# Substitutions in a minibinder against ribosomal protein S6

The target is ribosomal protein S6 from Piroplasmida.

Target sequence: MVFYESYLLFSKHITNEDIAALVSHISKLATINHGILLRTQDLGLRYTSHRVQKPRLGLFWYGKYYYVALAANPKVVPGLHKLYNSNEHILRHMTQRMLYRTNLITSPYSHLYQDP

Starting binder sequence: SHHDEEELTRLLVAAMEEVQKAAAKDPYSRTLQRIYERILDVMRDSNSRRARRRAMRLLKREAPNYGGALRRAARALARFLEEHQ

Computed backbone of the complex, before any changes:
Amino acid sequence: MVFYESYLLFSKHITNEDIAALVSHISKLATINHGILLRTQDLGLRYTSHRVQKPRLGLFWYGKYYYVALAANPKVVPGLHKLYNSNEHILRHMTQRMLYRTNLITSPYSHLYQDP
Amino acid sequence: SHHDEEELTRLLVAAMEEVQKAAAKDPYSRTLQRIYERILDVMRDSNSRRARRRAMRLLKREAPNYGGALRRAARALARFLEEHQ
Repeated sequence: MVFYESYLLFSKHITNEDIAALVSHISKLATINHGILLRTQDLGLRYTSHRVQKPRLGLFWYGKYYYVALAANPKVVPGLHKLYNSNEHILRHMTQRMLYRTNLITSPYSHLYQDP
Repeated sequence: SHHDEEELTRLLVAAMEEVQKAAAKDPYSRTLQRIYERILDVMRDSNSRRARRRAMRLLKREAPNYGGALRRAARALARFLEEHQ
């Protein structure tokens, strides 16, 4: 069993219903791969800029950043990539092995530290 | 054995699911946080004798303080860890 984390960038227009449907699908993928969804976290609306010395060629990414943590068989990773690539609301995604267990600490106040 | 590893995985997942449900209702419980962490320790390294023993001891001590599905899942996992030391 391996711990994975995904960082997702959603379109700012994504609805809570769309997020819930995605999370349900991730949970099913984790279960099929003998694992469990451990945590989700709304990281808030953020800007990212690729503008460097070429303003008209730069890209501005504004959207909702979202965190997912799960434990499962490594075979889950291709399934997660397929799910994320097929979702029209996901602008960017990254999945990696979890480096730090502290991302799994359940805290009633963890969401408050993420509000700017 | 692979059969034992599969059963341990099932028991860990079942216990974690019940701990997550209980933690949602009692997010300030230090005991639930410790149970959560001990289960994670075994999930991360299922061959660690130290992680297994720490989880087994805590679950045996605390399971009687809970009821329903959490108690059953905690006792089943603790029994498995005790029998497969």

Every structure and binding outcome described here comes from computation, not from experiment.

## T9Q and L40M

With the starting binder as the baseline, what do T9Q and L40M do together?

Predicted affinity falls sharply. T9, on the binder's first helix, only grazes target M1 and H34, while L40, on the second, nestles against target F3, L38 and L104. The variant has no reliable modelled placement. Disturbing the leucine's hydrophobic fit is a plausible cause, though neither substitution is tested alone.

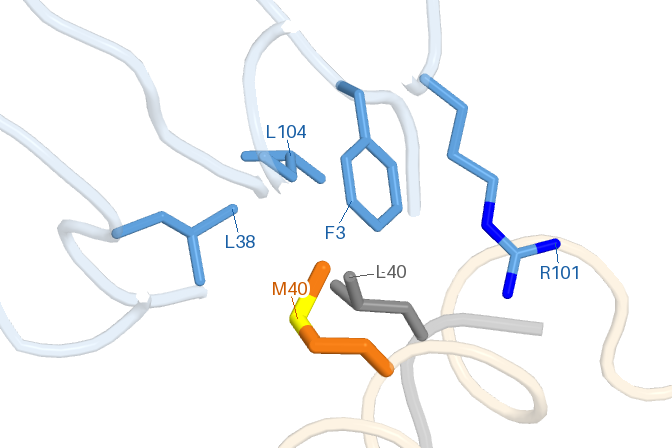
L40M beside target F3, L38, R101 and L104, with the old side chain gray, the new one orange and target residues blue. Only one of the repeated predictions is pictured each time, with dashes for its possible hydrogen bonds; some don't hold up in repeat predictions, and the text doesn't count them.

## M43I

How does M43I, an exchange of one hydrophobic residue for another, fare?

It scores far below the baseline. M43 lies against target M1 and F3, and with isoleucine the binder cannot be placed with confidence. A side chain that branches next to the backbone may lack the reach and flexibility this spot needs.

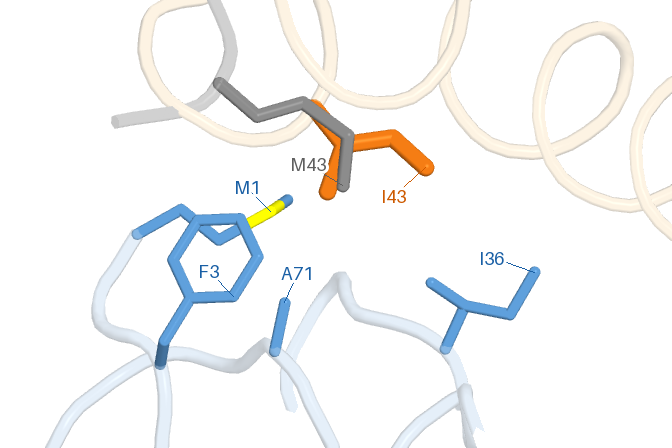
M43I with target M1, F3, I36 and A71.

## Q20F

What happens when Q20F puts an aromatic ring on the first helix?

The variant is predicted to bind much worse. Q20 hydrogen-bonds to the backbone of target L37, which a phenylalanine side chain cannot do. The rigid ring may also be too bulky, but there is no dependable model of the complex to check.

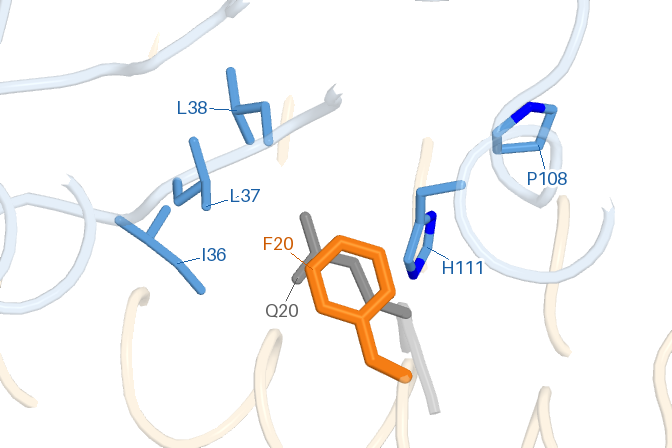
Q20F among target I36, L37, L38, P108 and H111.

## Q33Y

Does Q33Y, early in the second helix, change predicted binding?

Yes, it is predicted to be harmful. Q33 only brushes target I105, yet tyrosine leaves the binder's position uncertain. So faint a contact does not explain the loss.

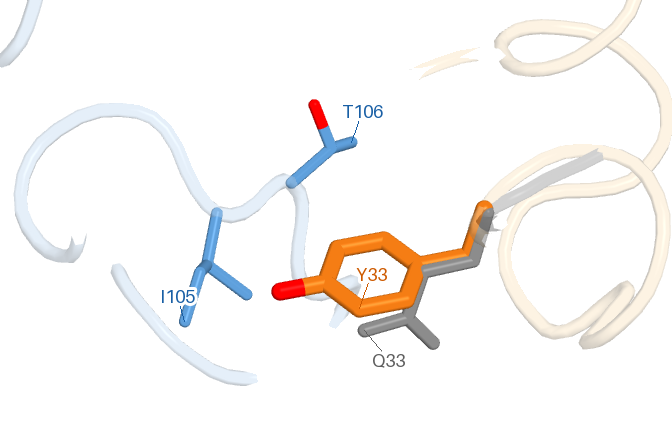
Q33Y laid onto the baseline's pose, near target I105 and T106.

## Y28L and Y36W

What follows from replacing two tyrosines through Y28L and Y36W?

The pair is predicted to diminish binding greatly. Y28, in a binder loop, rests on target P108 and Y109, and Y36 meets target L104. No convincing complex emerges afterward. Losing the loop's ring or enlarging the one at position 36 could each be responsible.

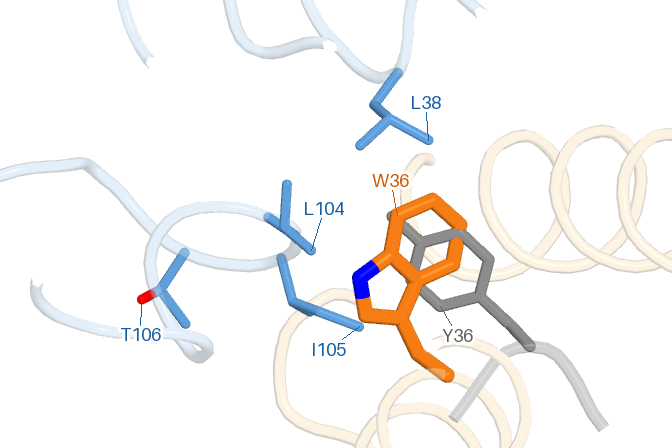
Y36W with target L38, L104, I105 and T106.

## Q20W and M43F

How does the binder respond to two new aromatics, Q20W and M43F?

Its predicted affinity falls steeply. In the baseline, Q20 bonds to the backbone of target L37 and M43 touches target M1 and F3, whereas the variant has no trustworthy placement. The result echoes Q20F and M43I, so either position could account for it.

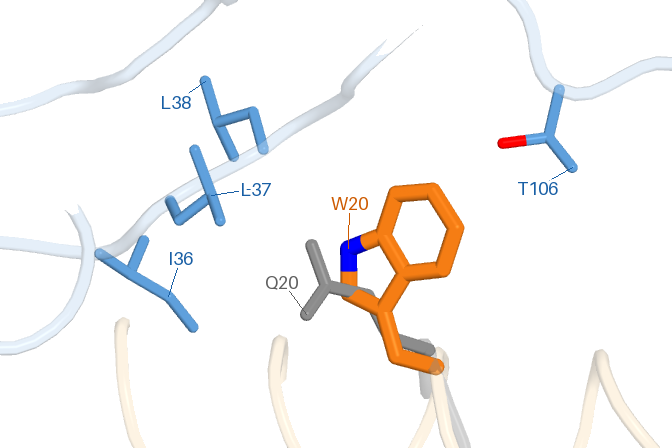
Q20W overlaid on the baseline's pose, with target I36, L37, L38 and T106.

## P27I and L40F

What is the effect of P27I in the loop together with L40F?

This variant scores far below the baseline. P27 makes only glancing contact with target P108, while L40 sits among target F3, L38 and L104. The new contacts cannot be modelled reliably. Phenylalanine may crowd the leucine's site, and removing proline may loosen the loop.

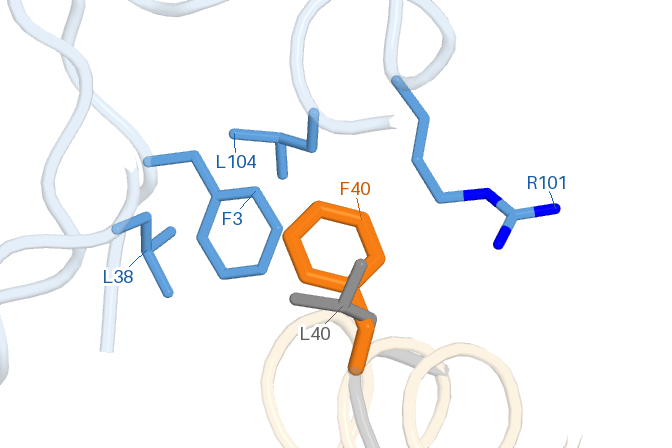
L40F laid onto the baseline's pose, beside target F3, L38, R101 and L104.

## D41Q

What does removing a negative charge with D41Q do?

It is predicted to be harmless but no help, so the starting binder remains the baseline. D41 forms a salt bridge with target R101, whereas Q41 has no lasting partner. Binder R44 gains contact with target F3 and a hydrogen bond to the R101 backbone, and binder R38 no longer sits near that arginine's like charge. Meanwhile, binder V13 and Y36 lose their contacts with target I36 and L104, respectively. These changes may roughly cancel.

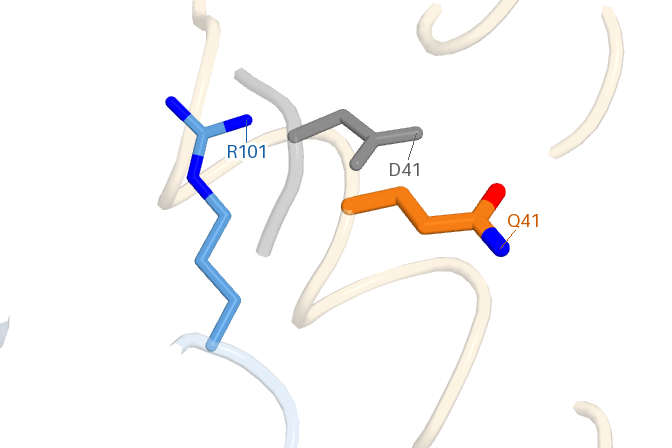
D41Q beside target R101.

## Q33R and Y36Q

How do Q33R and Y36Q, about a helical turn apart, fare together?

Predicted affinity rises greatly, and this variant becomes the baseline. R33 settles against target I105, which Q33 only skimmed, and position 36 trades target L104 for I105. Binder L40 also reaches I105. Binder R38 is no longer close to the positive target R101, while binder V13 loses target I36. Replacing the bulky tyrosine may let the second helix seat better, although this variant cannot separate the two substitutions.

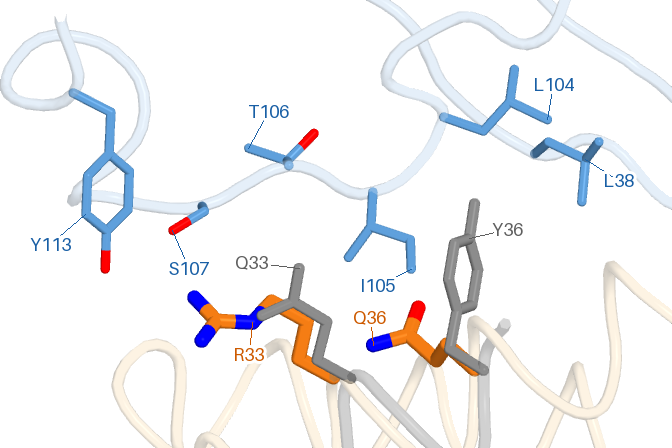
Y36Q and Q33R with target L38, L104, I105, T106, S107 and Y113.

## E17R and R33Q

What happens when E17R reverses a charge and R33Q restores glutamine?

The pair is predicted to boost binding, and both substitutions pass into the baseline. E17 lay against target I36, while R17 lightly touches target T31, G35 and I36. Position 33 moves from target I105 to P108. Binder Y28 loses target P108, binder Q36 loses target I105, and binder Q20 gives up a hydrogen bond to the backbone of target L38. These contacts do not readily explain the gain, but arginine at position 33 is evidently dispensable.

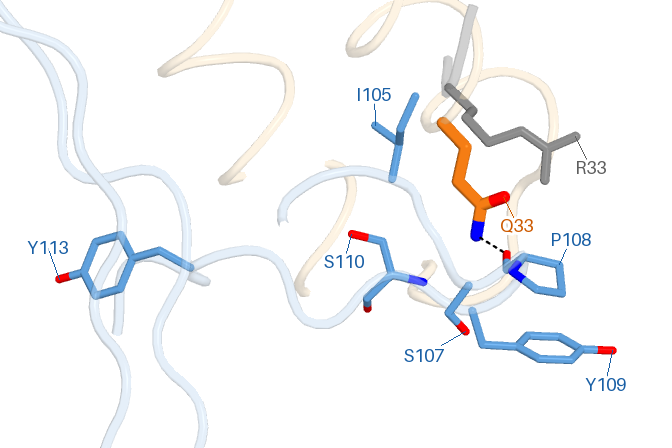
R33Q near target I105, S107, P108, Y109, S110 and Y113.

## R30G and Q33D

Where do R30G and Q33D leave the design?

They leave it scoring far below the baseline. Position 30 has no stable target contact with either residue. Q33 leans on target P108, which the shorter D33 hardly reaches, and the binder shifts. Glycine may destabilize the start of the helix, or a charged aspartate may suit the proline's surface poorly.

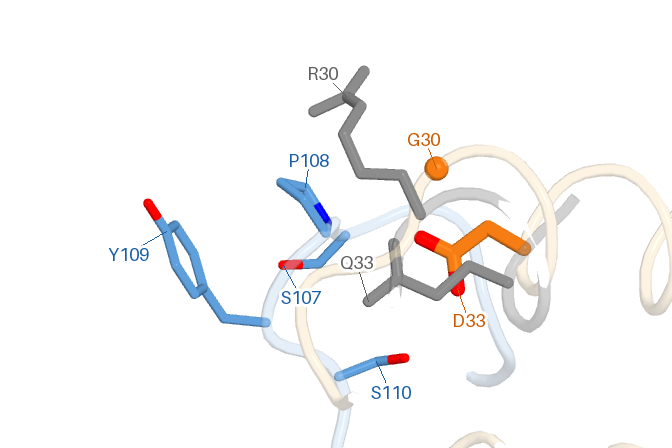
Q33D and R30G with target S107, P108, Y109 and S110.

## Q20L

How does Q20L, a nonpolar replacement of similar size, compare?

It scores about level with the baseline and is not kept. Q20 contacts target I36 and Y113 and hydrogen-bonds to the L37 backbone. L20 gives up that bond but lies against target I36 and L112, while binder Q36 gains a hydrogen bond to target T106. The backbone bond thus seems replaceable, suggesting that size or shape was the aromatics' problem here.

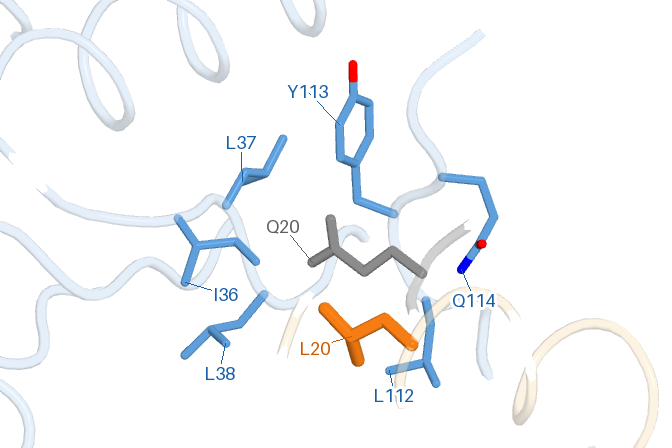
Q20L among target I36, L37, L38, L112, Y113 and Q114.

## K21D and M43E

What do two acidic substitutions, K21D and M43E, bring?

Predicted affinity hardly moves, and the baseline stands. K21 grazes target D115, and D21 has no steady partner. E43 keeps methionine's contact with target F3, loses M1 and forms a salt bridge with target R97. The binder adopts a different pose, however, so this does not show that glutamate fits the original arrangement.

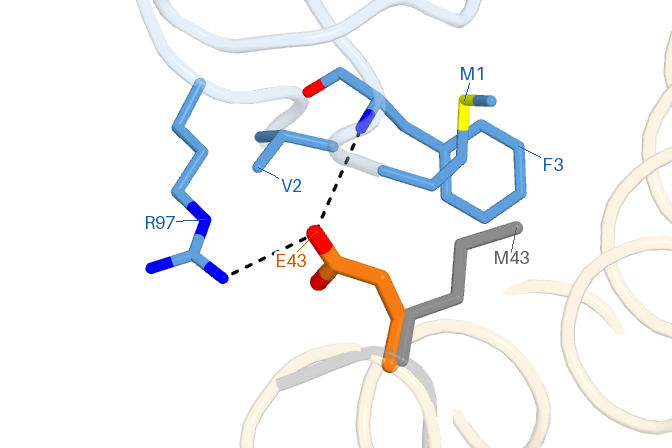
M43E with target M1, V2, F3 and R97, the old binder laid onto the new pose.

## Q20E and E37W

What results from pairing Q20E with E37W?

The combination is predicted to be very harmful. Q20 touches target I36 and Y113 and bonds to the L37 backbone, while E37 just reaches target I105. The variant cannot be positioned reliably. A charge against the nonpolar I36 could be costly, as could tryptophan's bulk.

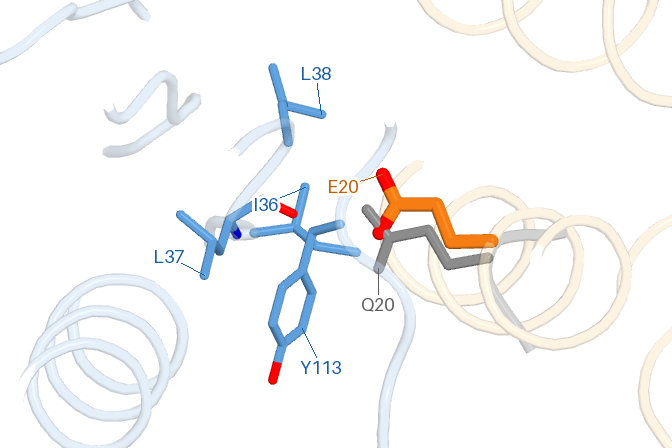
Q20E overlaid on the baseline's pose, with target I36, L37, L38 and Y113.

## L40V

Does shortening a side chain by one carbon, as L40V does, matter?

Yes, the variant is predicted to bind worse. Leucine spans target F3, L38 and L104, but valine reaches only L104. Binder R44 is no longer near the like charge of target R101, yet any relief appears too small to offset the lost hydrophobic packing.

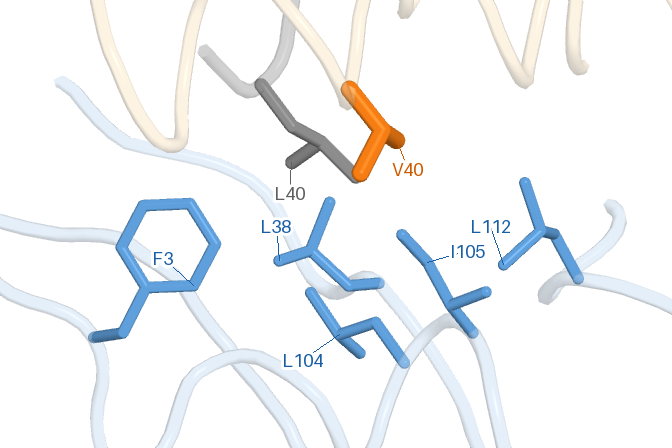
L40V with target F3, L38, L104, I105 and L112.

## Q33R and L40A

How does Q33R perform alongside L40A?

Predicted affinity falls. A40 retains only target F3 from the leucine's partners, and R33 contacts target I105 in place of P108. The binder shifts, its R17 forming a salt bridge with target D115 and its Q20 bonding to the backbone of target L38. Given L40V, an underfilled hydrophobic site is a likely cause, though R33 may contribute.

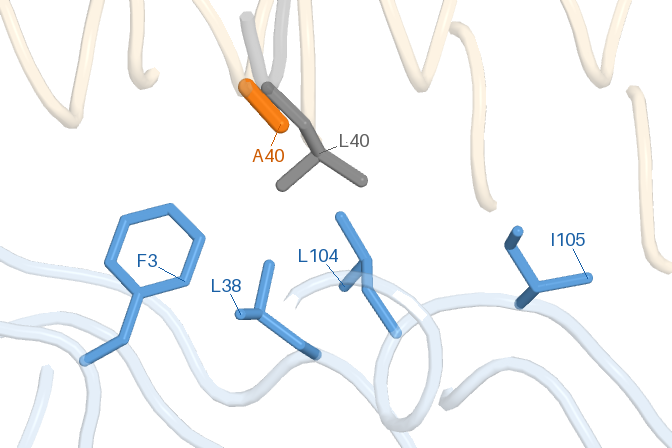
L40A beside target F3, L38, L104 and I105.

## R17I and Q36Y

What happens with R17I when Q36Y also brings back the original tyrosine?

Together they are predicted to diminish binding. I17 rests against target I36, which R17 only brushes, and Y36 meets target H111 where Q36 met L112. The result is consistent with a preference for arginine at 17 and glutamine at 36, without showing which matters more.

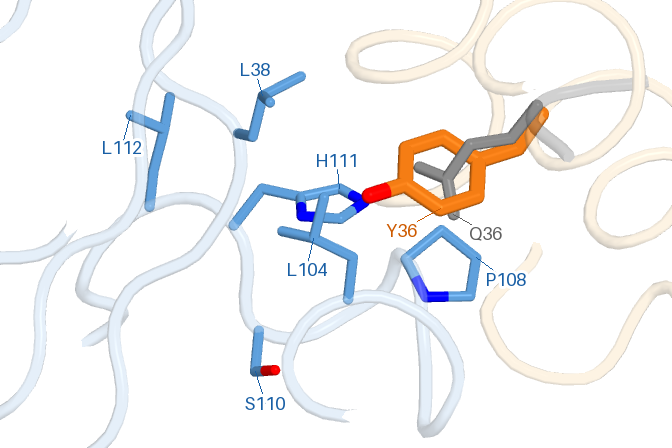
Q36Y among target L38, L104, P108, S110, H111 and L112.

## R44E

What does the charge reversal R44E do?

It is predicted to be helpful and joins the baseline. R44 lies against target F3 and R101, bringing two positive charges together. E44 keeps the F3 contact and forms a salt bridge with R101. As this is the only substitution, turning repulsion into attraction is the likely reason for the gain.

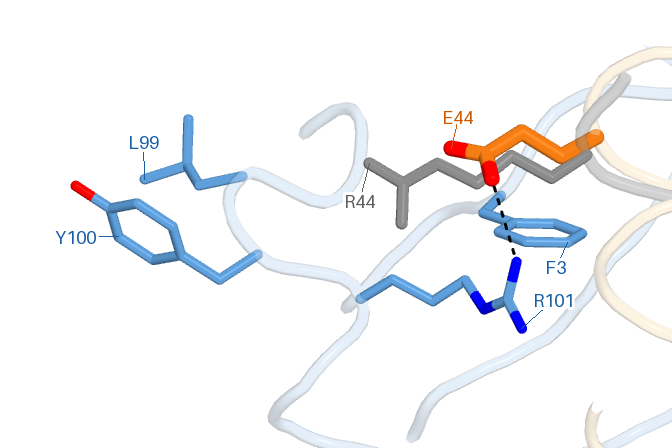
R44E with target F3, L99, Y100 and R101.

## R17L and E37R

How do R17L and E37R affect the design?

The variant scores below the baseline and is set aside. In this baseline, R17 hydrogen-bonds to target T31 and lies along I36, while E37 has a backbone hydrogen bond with target R101. L17 merely grazes I36, and R37 scarcely meets R101. Either lost bond may matter, as may the added positive charge near the target's arginine.

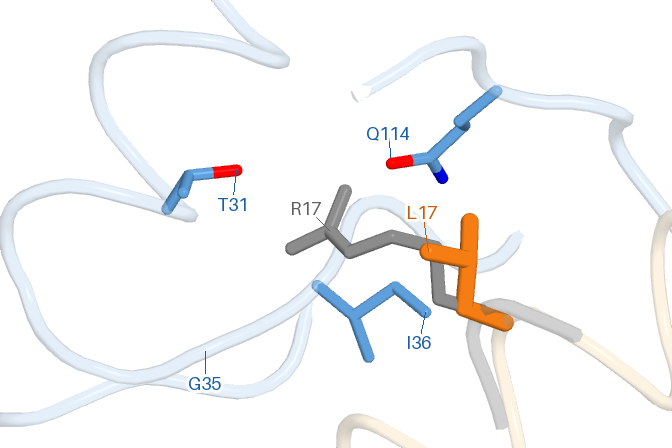
R17L near target T31, G35, I36 and Q114.

## E17R, Y36Q and R44E together

The best design overall differs from the start by E17R, Y36Q and R44E, with position 33 back at glutamine. It is predicted to bind far better than the starting binder, and its interface is modelled with confidence.

Final sequence: SHHDEEELTRLLVAAMREVQKAAAKDPYSRTLQRIQERILDVMEDSNSRRARRRAMRLLKREAPNYGGALRRAARALARFLEEHQ

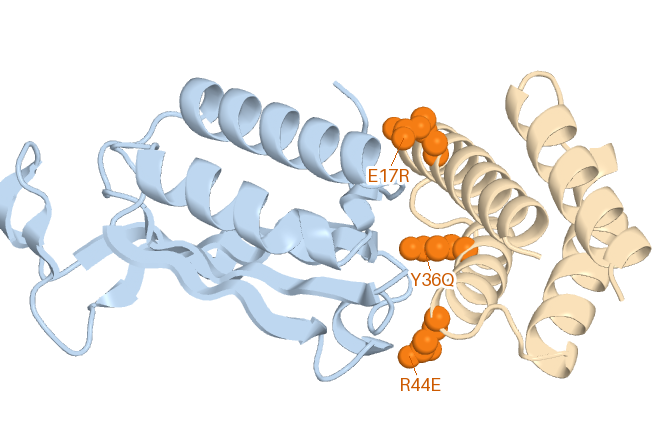
The whole final complex, with the target pale blue, the binder pale orange and side chains that differ from the start as orange spheres.

## What this target wants from a binder

The predictions favor a closely fitted hydrophobic centre. Leucine at binder position 40 spans target F3, L38 and L104, and every variant that replaces it scores lower. Methionine at 43 covers target M1 and F3. Isoleucine there is predicted to be very harmful, while glutamate is tolerated in a paired variant with a different pose.

Around target R101, the predictions favor acidic side chains. The clearest case is glutamate at binder position 44. Binder D41 and E37 also engage this arginine, although D41Q is neutral in the starting design.

Along target T31 to L37, the favored binder residues are arginine at 17, which offers both packing and a hydrogen bond, and a medium-sized, uncharged glutamine or leucine at 20. Facing the target loop from P108 to L112, the best design has tyrosine at 28 and glutamines at 33 and 36. The evidence for positions 17, 28, 36 and 37 comes only from paired substitutions.

The predictions argue against aromatic rings at binder positions 20 and 33, a smaller side chain at 40 and positive charge facing target R101. Less certainly, they also disfavor aromatics at 36, 37, 40 and 43, and acids at 20 and 33.